How an antibody Fv meets a bacterial Hpt domain, asked one mutation at a time

What does the binder cover on its target, an Hpt domain-containing protein from Bacteria? It covers a mostly helical face, where an acidic edge lies beside a greasy patch. The binder is an antibody Fv, with a heavy and a light chain, each numbered sequentially. Both the structures and the binding effects described here are computed predictions, not measurements.

Target sequence: MTGDGLSSPVDLSYLQEYTDGDTEMIASLLDVFRETVSESLEVLKSAIQDPSMASWKSAAHKLKGAAGYVGATHMKALCDTAQNMDEGTLEEKQARFNEILYSYERVTLFLKERKL
Starting binder, heavy chain then light chain: VH: EVKLHQSGAELVNPGASVKISCKAPGYNNKHYKYEWVKQRPGHGLEWIGEIRTNLFRINYNEKFKDKATFTADTSSNTAYMQLSSLTSDDSAVYYCAKRLFKYWGQGTTVTVSS VL: DIELTQSPSSMYASLGERVTITCKASQDDFQIINWFQQKPGKSPKTLIYHTSKLSDGVPSRFSGSGSGQDYSLIISSLEFEDMGIYYCLQQLPLPGTFGGGTKLELK

Structure prediction before any mutation:
């Protein structure tokens, strides 16, 4: 589908492998994922205006980890790029945040379509 | 209630090896992951590692990579952990678990004689 | 490796009291916390998985919560059968690591 010409926003095999295919465990892990991402996105957004990169890098690192464990490899890559910024203007941070937010929205739609 | 049955207690000499078994019920094979845990008095619980028998994938805790070896016999729904080069530090109760620790075996006591 | 620090290491409580046991992760990472109860001479029993999900057959007086570095197991009204040792575990990232345990004794 749209965006699928390159890759799916989620590779469900990561979740299936970790949880041993247990549907209850998949659902509960995804609940924790959504909670963690929601919190970390708020921190990342707030860090856009912080001249220190500490909060930015910390939030990006946490988002990268969360995305990796659920198989959201494109989102993970965007978070990795954000984590590796040693400096950034307001505009650069805003752009990186917007990319990550958009990729999370794709993940959310993908999961919703599968009743996850 | 799911019953994971582990092999019985072992009294072994220093330097020897021991192989602990963990047998799962035979009703289906959609849960392939076994986890192994060590418990010494005063040291709490330690995660040794995991094996996925359908993918033959193993993750060891680095602390145990030279101590423990995981194998499995899928036809008998049994996982095994071999402990090698035993010392008194290896005297402990060892547990297996399945379904991300939802079910635990009864434990196997290993005693390394002095 | 993620270290989990449980507090307190031991405690006394009276029947009917609210008990809180905490588990602090060494890093503010993405992690999943499970909680276990172990009674003397028995295997551990899973109480809470994935931070807040109550395991099947576990009484509703048990609950779990937390995020980031700070996680809690709560017993809303202590009962006699709740005596034992409580452990937290994280499994993401690997390796899995357990907290040091909290021994809960009757006052």
């Amino acid at each position: 589908m749209t965006g699928d010409g390159l890759s799916s926003p989620v590779d469900l095999s990561y979740l299936q492998e970790y949880t041993d295919g247990d549907t209850e465990m998949i659902a509960s892990l995804l609940d924790v994922f959504r909670e963690t991402v929601s919190e970390s996105l708020e921190v990342l957004k707030s860090a856009i205006q912080d001249p220190s990169m500490a909060s930015w890098k910390s939030a990006a690192h946490k988002l990268k980890g969360a995305a990796g464990y659920v198989g959201a490899t494109h989102m993970k890559a965007l978070c990795d790029t954000a984590q590796n910024m040693d400096e950034g203007t307001l505009e650069e941070k805003q752009a990186r945040f917007n990319e990550i937010l958009y990729s999370y929205e794709r993940v959310t739609l993908f999961l919703k379509e599968r009743k996850l | 209630e799911v019953k994971l049955h582990q092999s019985g207690a072992e009294l072994v000499n220093p330097g020897a090896s021991v192989k602990i078994s963990c047998k799962a019920p035979g009703y289906n094979n959609k849960h392939y992951k076994y986890e192994w845990v060590k418990q010494r008095p005063g040291h709490g619980l330690e995660w040794i590692g995991e094996i996925r028998t359908n993918l033959f994938r193993i993750n060891y805790n680095e602390k145990f990579k030279d101590k423990a070896t995981f194998t499995a016999d899928t036809s008998s729904n049994t996982a095994y952990m071999q402990l090698s080069s035993l010392t008194s530090d290896d005297s402990a109760v060892y547990y297996c678990a399945k379904r991300l620790f939802k079910y635990w075996g009864q434990g196997t006591t290993v005693t390394v004689s002095s | 490796d993620i270290e989990l620090t449980q507090s307190p290491s031991s405690m006394y409580a009276s029947l009917g009291e609210r008990v809180t046991i905490t588990c602090k992760a060494s890093q503010d990472d993405f992690q999943i916390i499970n909680w276990f109860q172990q009674k003397p001479g028995k295997s551990p029993k899973t109480l809470i998985y994935h931070t807040s999900k109550l395991s099947d057959g576990v009484p509703s007086r048990f609950s779990g919560s937390g995020s980031g570095q700070d996680y809690s197991l709560i017993i809303s009204s202590l009962e006699f059968e709740d005596m034992g040792i409580y452990y937290c575990l994280q499994q993401l990232p690997l390796p899995g690591t357990f907290g040091g345990g909290t021994k809960l004794e009757l006052k």

How does the starting binder sit there? Its heavy chain faces the acidic edge: heavy Arg57 pairs with target Glu17, heavy Arg99 with Asp22 and heavy Lys102 with Glu24. Its light chain reaches the greasy patch, where light Phe30 lies among target Val32, Phe33, Thr36, Gly65, Ala66 and Tyr69. Nearby, light Asp28 pairs with target Lys62. This binder is the first template.

Does joining heavy L55N in CDR-H2 with light F30I in CDR-L1 make this a weaker binder of the target? No, predicted binding is about unchanged, so the template stays. Heavy Leu55 packs on target Glu17, and Asn55 does not hold that contact. Light Ile30 loses Phe30's whole greasy set, and the salt bridge from light Asp28 to Lys62 goes too. The contacts don't explain why so much loss costs so little.

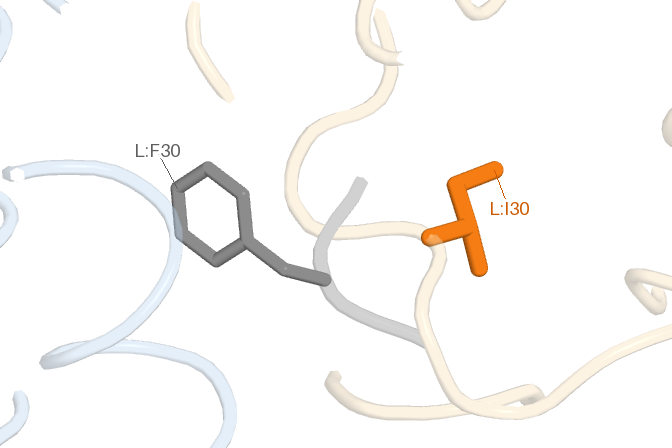
Light F30I, with the old side chain gray and the new one orange; no target residue is close enough to be drawn. These views use one predicted model apiece and draw its polar contacts as dashes; the discussion ignores those that don't recur across predictions.

Could you kindly advise me whether light F30I alone weakens or strengthens the grip on the target? Neither; the predicted grip is essentially the same, and the template is kept. Ile30 again lacks steady contacts, and light Asp28 again loses Lys62. In partial exchange, heavy Arg52 gains a salt bridge with target Glu17, and light Ile32 packs on Leu29 and Tyr69. These gains may offset the losses.

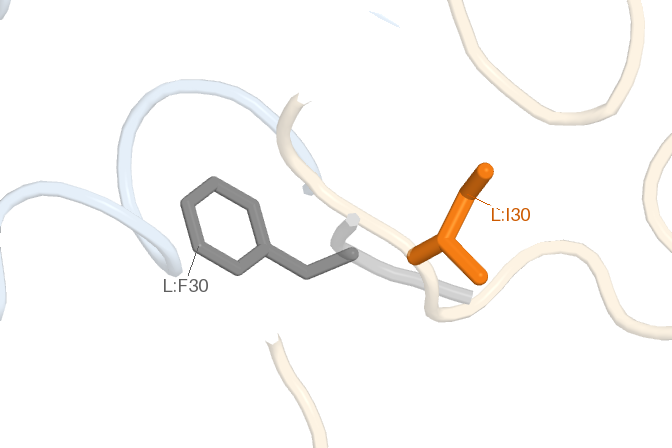
Light F30I as a single mutation; no target residue is close enough to be drawn.

Will heavy Y32K in CDR-H1, together with light L94Y in CDR-L3, let the binder engage the target more strongly? Yes, more strongly by prediction, and this variant becomes the template. Heavy residue 32 keeps its backbone hydrogen bond to target Asp20, while light residue 94 has no steady contact before or after. A lysine's positive charge plausibly suits the acidic edge, but the pair leaves each mutation's share unknown.

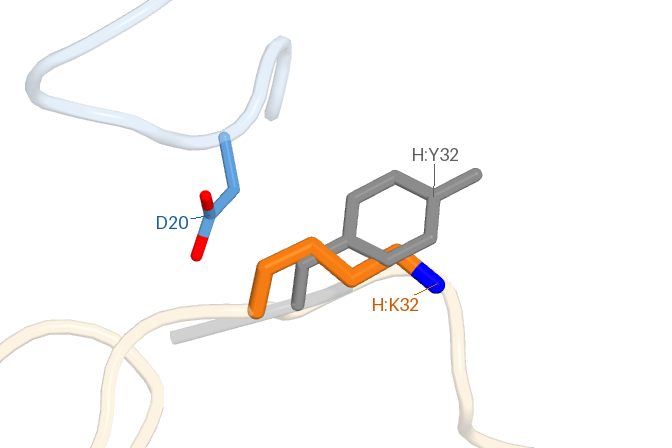
Heavy Y32K beside target Asp20.

I'm curious, and would appreciate your insight, about whether heavy K33L in CDR-H1 with light H50S in CDR-L2 leaves the target bound more firmly than the template does. Yes, more firmly, the model predicts, and both mutations are carried forward. Heavy Lys33 hydrogen-bonds to the backbone of target Tyr18; Leu33 packs on Tyr18 instead. Light His50 touches Met25, Ser28 and Leu29, whereas Ser50 keeps only Ser28, including the hydrogen bond. A small polar side chain may suit Ser28, though the pair doesn't separate the two effects.

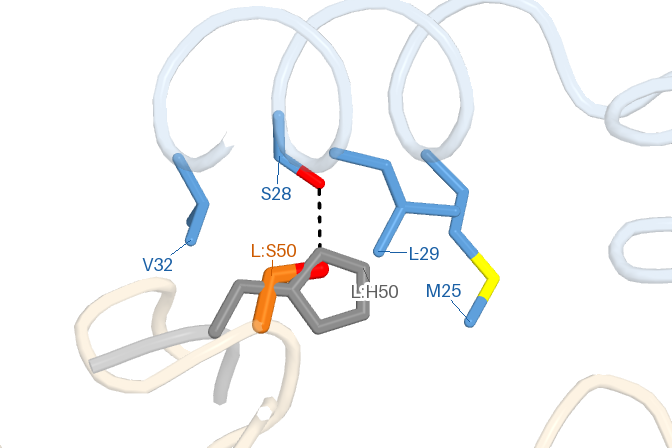
Light H50S near target Met25, Ser28, Leu29 and Val32.

Is light I32A in CDR-L1, combined with light K53Q in CDR-L2, likely to strengthen binding? No, it probably weakens it, and by a large margin; the template stands. Ile32 packs on target Leu29, Val32 and Tyr69, but Ala32 reaches only Val32. Gln53 still packs on Ser28 but loses Lys53's salt bridge with Asp31. Lost greasy surface and lost charge pairing could both contribute, in proportions this variant cannot show.

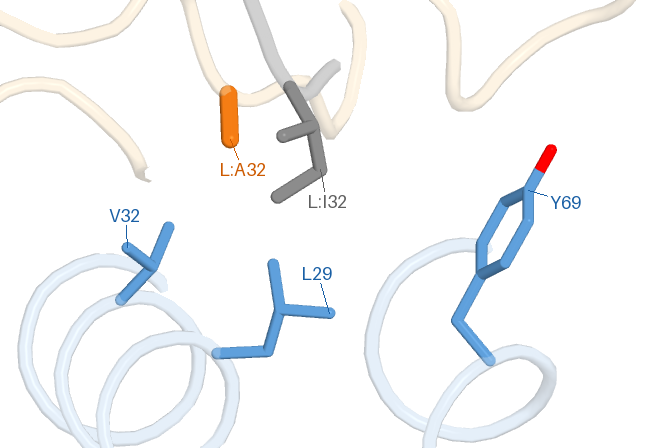
Light I32A near target Leu29, Val32 and Tyr69.

Does pairing heavy K30Y in CDR-H1 with heavy L100I in CDR-H3 make the binder weaker? No, predicted binding is about the same, and the template does not change. Lys30 only grazes target Asp20, while Tyr30 packs on Asp20 and Gly21. Ile100 keeps Leu100's contacts with Tyr18 and Leu29 but gives up Met25. Ile is as greasy as Leu, so a modest change at 100 seems plausible.

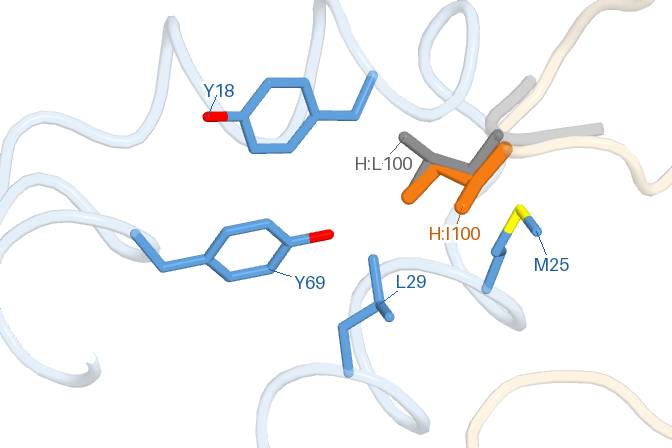
Heavy L100I near target Tyr18, Met25, Leu29 and Tyr69.

Could you advise me whether light S50H, which puts histidine back in CDR-L2, weakens or strengthens the grip? It weakens it, according to the prediction, so Ser50 stays in the template. His50 keeps the hydrogen bond to target Ser28 and adds packing on Met25 and Leu29, so its own contacts don't explain the loss. Elsewhere, heavy Lys98 loses its salt bridge with Asp20. Histidine's extra bulk may carry a cost. As a single mutation, this supports Ser50 as a contributor to the earlier gain.

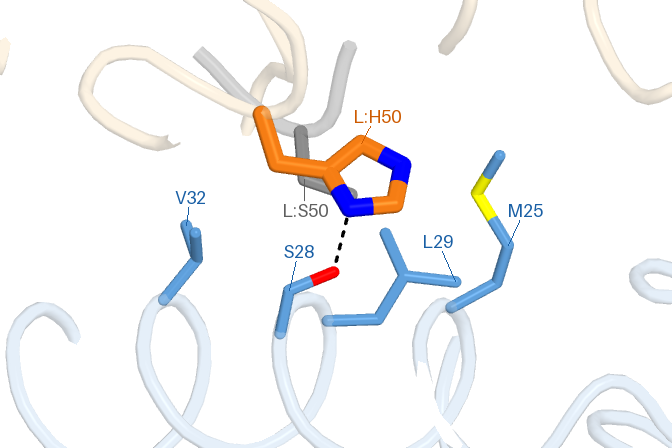
Light S50H near target Met25, Ser28, Leu29 and Val32.

Will heavy L100F in CDR-H3 and light I32Y in CDR-L1 let the binder engage the target more strongly? No, far less strongly by prediction, and neither is kept. Phe100 packs on target Tyr18, Thr19 and Met25 but leaves Leu29. Tyr32 gains a hydrogen bond to Tyr18 but leaves Tyr69. The larger rings may fit poorly, though the variant cannot say which one matters more.

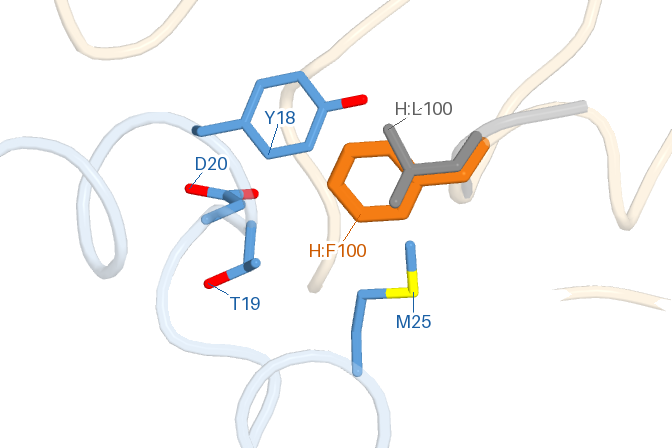
Heavy L100F near target Tyr18, Thr19, Asp20 and Met25.

Does the combination of heavy L55F in CDR-H2 and light F30Y in CDR-L1 leave the target bound more firmly than the template does? No, much less firmly, the prediction says, and the template remains. Heavy Leu55 only brushes target Glu17, while light Phe30 fills the greasy patch around Val32, Phe33 and Tyr69. The model gives no reliable placement for either new side chain, so new contacts cannot be compared. Tyrosine's polar hydroxyl may be unwelcome in that patch, but Phe55 could also be at fault.

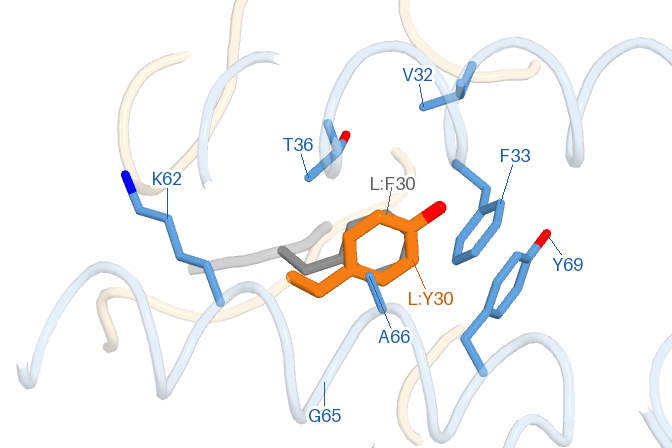
Light F30Y near target Val32, Phe33, Thr36, Lys62, Gly65, Ala66 and Tyr69.

Is light D28S in CDR-L1 likely to strengthen binding? No, it probably weakens it greatly, so Asp28 stays. Asp28 makes a salt bridge with target Lys62; Ser28 of the binder only skims His61 and Lys62. Light Asp29 also loses its hydrogen bond to His61. Losing the negative charge opposite Lys62 is a plausible reason, although the F30I variants lost the same bridge at little predicted cost.

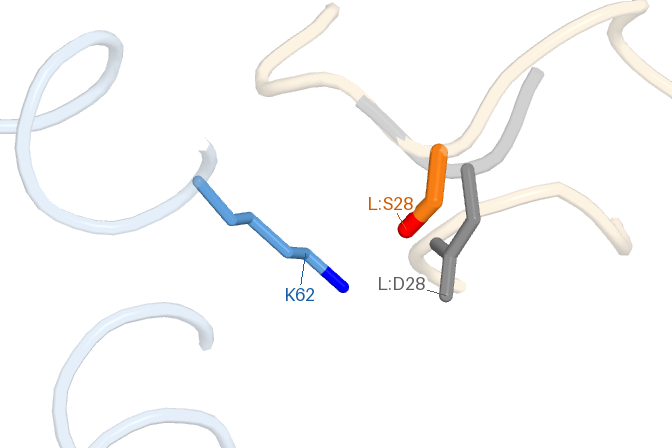
Light D28S facing target Lys62.

Does heavy K102Y in CDR-H3 make this a weaker binder? No, a stronger one by prediction, and Tyr102 enters the template. Lys102 has a salt bridge with target Asp22 and packs on Met25, yet Tyr102 has no steady contact at all. Heavy His31 gains a hydrogen bond to Asp22, and heavy Lys32 now packs on Asp20. These may compensate, but the contacts don't fully explain an improvement.

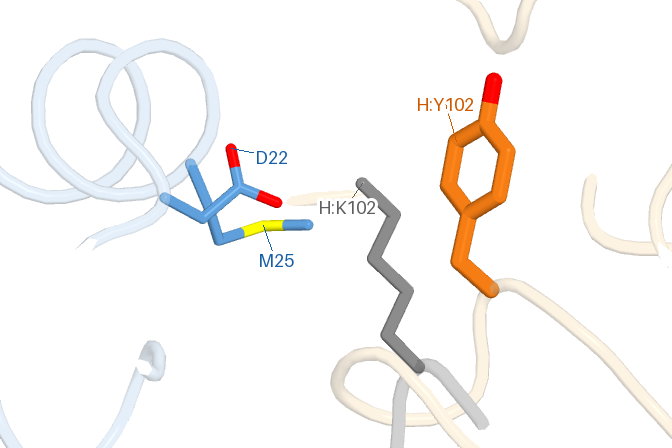
Heavy K102Y near target Asp22 and Met25.

Could you tell me whether light Q91Y with light L92V, both in CDR-L3, weakens or strengthens the grip? It strengthens it, the model predicts, and both join the template. Gln91 barely reaches target Tyr18, while Tyr91 lies at the edge of Leu29 and Tyr69. Val92 keeps Leu92's packing on Tyr69 but drops Tyr18. An aromatic ring near those greasy residues may help, though neither mutation is tested alone.

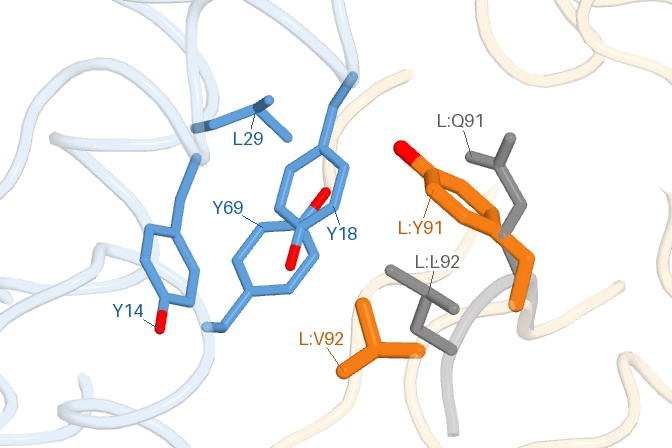
Light Q91Y and L92V near target Tyr14, Tyr18, Leu29 and Tyr69.

Will heavy K30R in CDR-H1 plus heavy L100R in CDR-H3 let the binder engage the target more strongly? No, far less strongly by prediction, and the template is retained. Lys30 packs on target Asp20 and Asp22, but Arg30 barely meets Asp20. Arg100 exchanges Leu100's packing on Met25 for packing on Tyr18 and a hydrogen bond to its backbone. A charged group may be a poor substitute for a greasy one here, but the two mutations remain entangled.

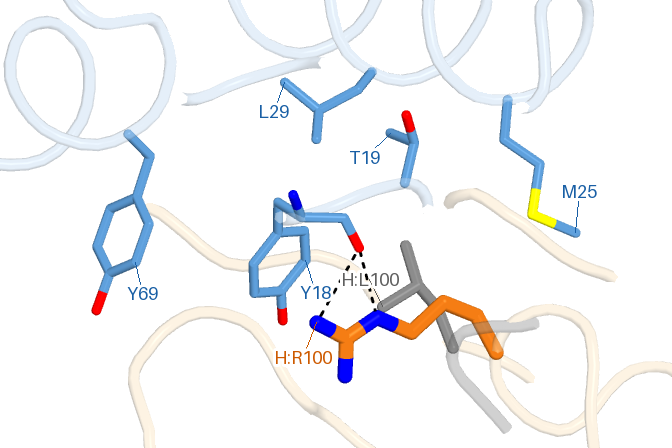
Heavy L100R near target Tyr18, Thr19, Met25, Leu29 and Tyr69.

Would heavy R57L in CDR-H2 and heavy L100Y in CDR-H3 leave the target bound more firmly? No, less firmly, the prediction indicates, so the template holds. Arg57 has a salt bridge with target Glu17 that Leu57 cannot make. Tyr100 hydrogen-bonds to the backbone of Tyr18 and packs on it, but gives up Met25. The lost charge pair is a likely contributor, though Tyr100 may share the blame.

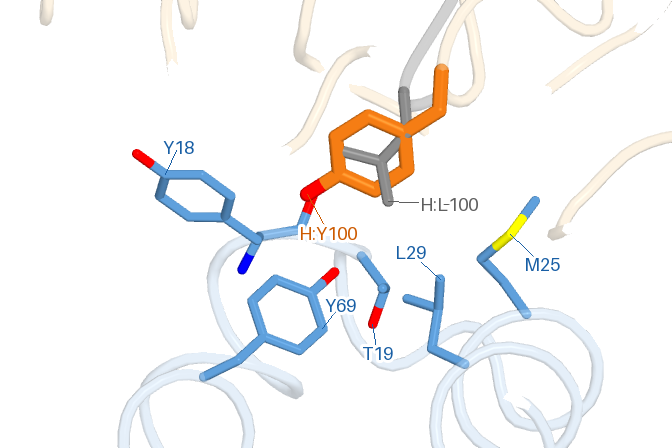
Heavy L100Y near target Tyr18, Thr19, Met25, Leu29 and Tyr69.

Is heavy K30T in CDR-H1 likely to strengthen binding? No, it is probably neutral, and Lys30 stays in the template. Lys30 packs on target Asp20 and Asp22, whereas Thr30 only grazes Asp20. Other positive side chains of the heavy chain remain close to this acidic edge, which may be why one fewer matters little.

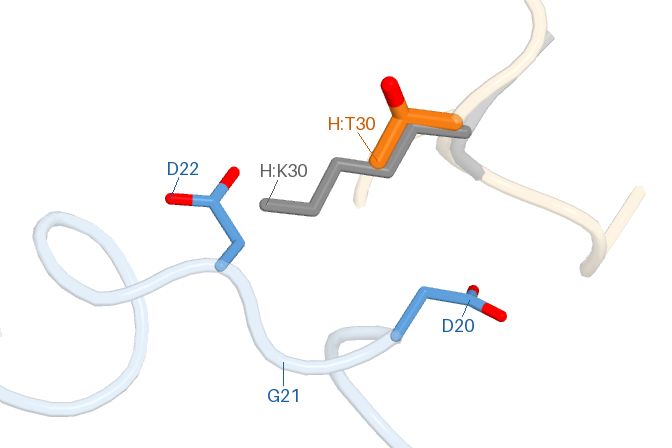
Heavy K30T near target Asp20, Gly21 and Asp22.

Does heavy L100R, on its own in CDR-H3, make the binder weaker? Yes, far weaker by prediction, and Leu100 is kept. Arg100 again packs on target Tyr18 and hydrogen-bonds to its backbone, again without Met25. Heavy Lys30 and Lys32 also stop packing on Asp20. Positive charge in place of a greasy side chain plausibly explains the drop, and this variant shows that L100R alone is enough for a large predicted loss.

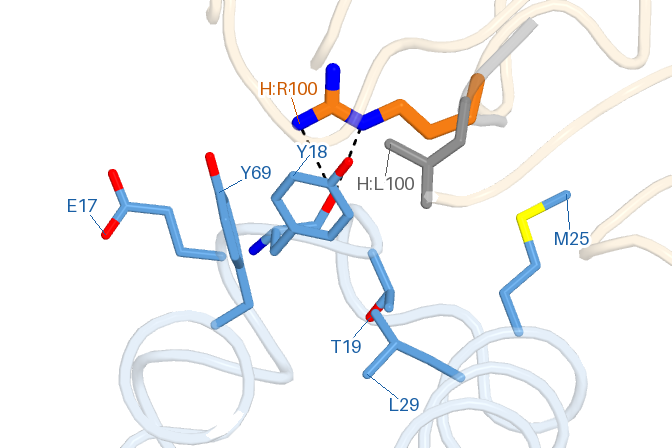
Heavy L100R near target Glu17, Tyr18, Thr19, Met25, Leu29 and Tyr69.

Which design is the overall best? It is the variant that added light Q91Y and L92V, on top of heavy Y32K, K33L and K102Y and light H50S and L94Y. Its predicted binding is far better than that of the starting binder.

Best design, heavy chain then light chain: VH: EVKLHQSGAELVNPGASVKISCKAPGYNNKHKLYEWVKQRPGHGLEWIGEIRTNLFRINYNEKFKDKATFTADTSSNTAYMQLSSLTSDDSAVYYCAKRLFYYWGQGTTVTVSS VL: DIELTQSPSSMYASLGERVTITCKASQDDFQIINWFQQKPGKSPKTLIYSTSKLSDGVPSRFSGSGSGQDYSLIISSLEFEDMGIYYCLQYVPYPGTFGGGTKLELK

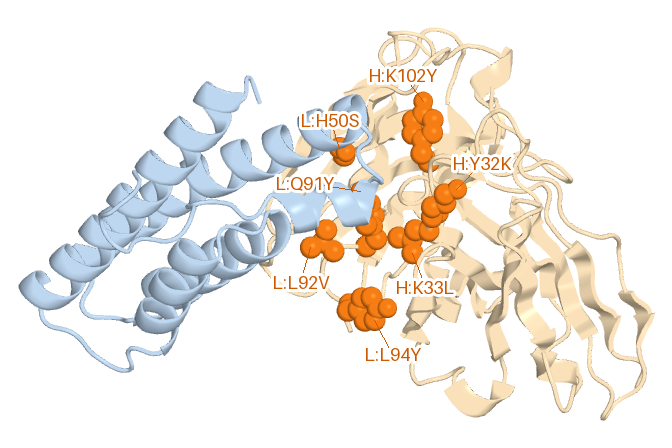
The whole final complex, target pale blue and binder pale orange, with the side chains that differ from the start as orange spheres.

So what does this target want from a binder? The predictions favor positive charge along the acidic edge: heavy Arg52 and Arg57 at target Glu17, and heavy Arg99 at Asp22 and Glu24. Lysine at heavy 32 arrives with a gain, though not alone. Not every charge counts equally, since heavy Lys30 can become Thr, and heavy Lys102 is better as Tyr.

On the light chain, the predictions favor keeping Asp28 opposite target Lys62 and a small Ser50 beside Ser28. Greasy Ile32 and the positive Lys53 near Asp31 look worth keeping, though they were only changed in company. Position 30 tolerates Ile as well as Phe; Tyr there is doubtful.

What is best avoided? Above all, arginine at heavy 100, where the predictions favor a greasy Leu. Ile appears tolerable there, while Phe and Tyr appear only in weaker pairs. More contacts do not guarantee a better prediction, as light S50H shows.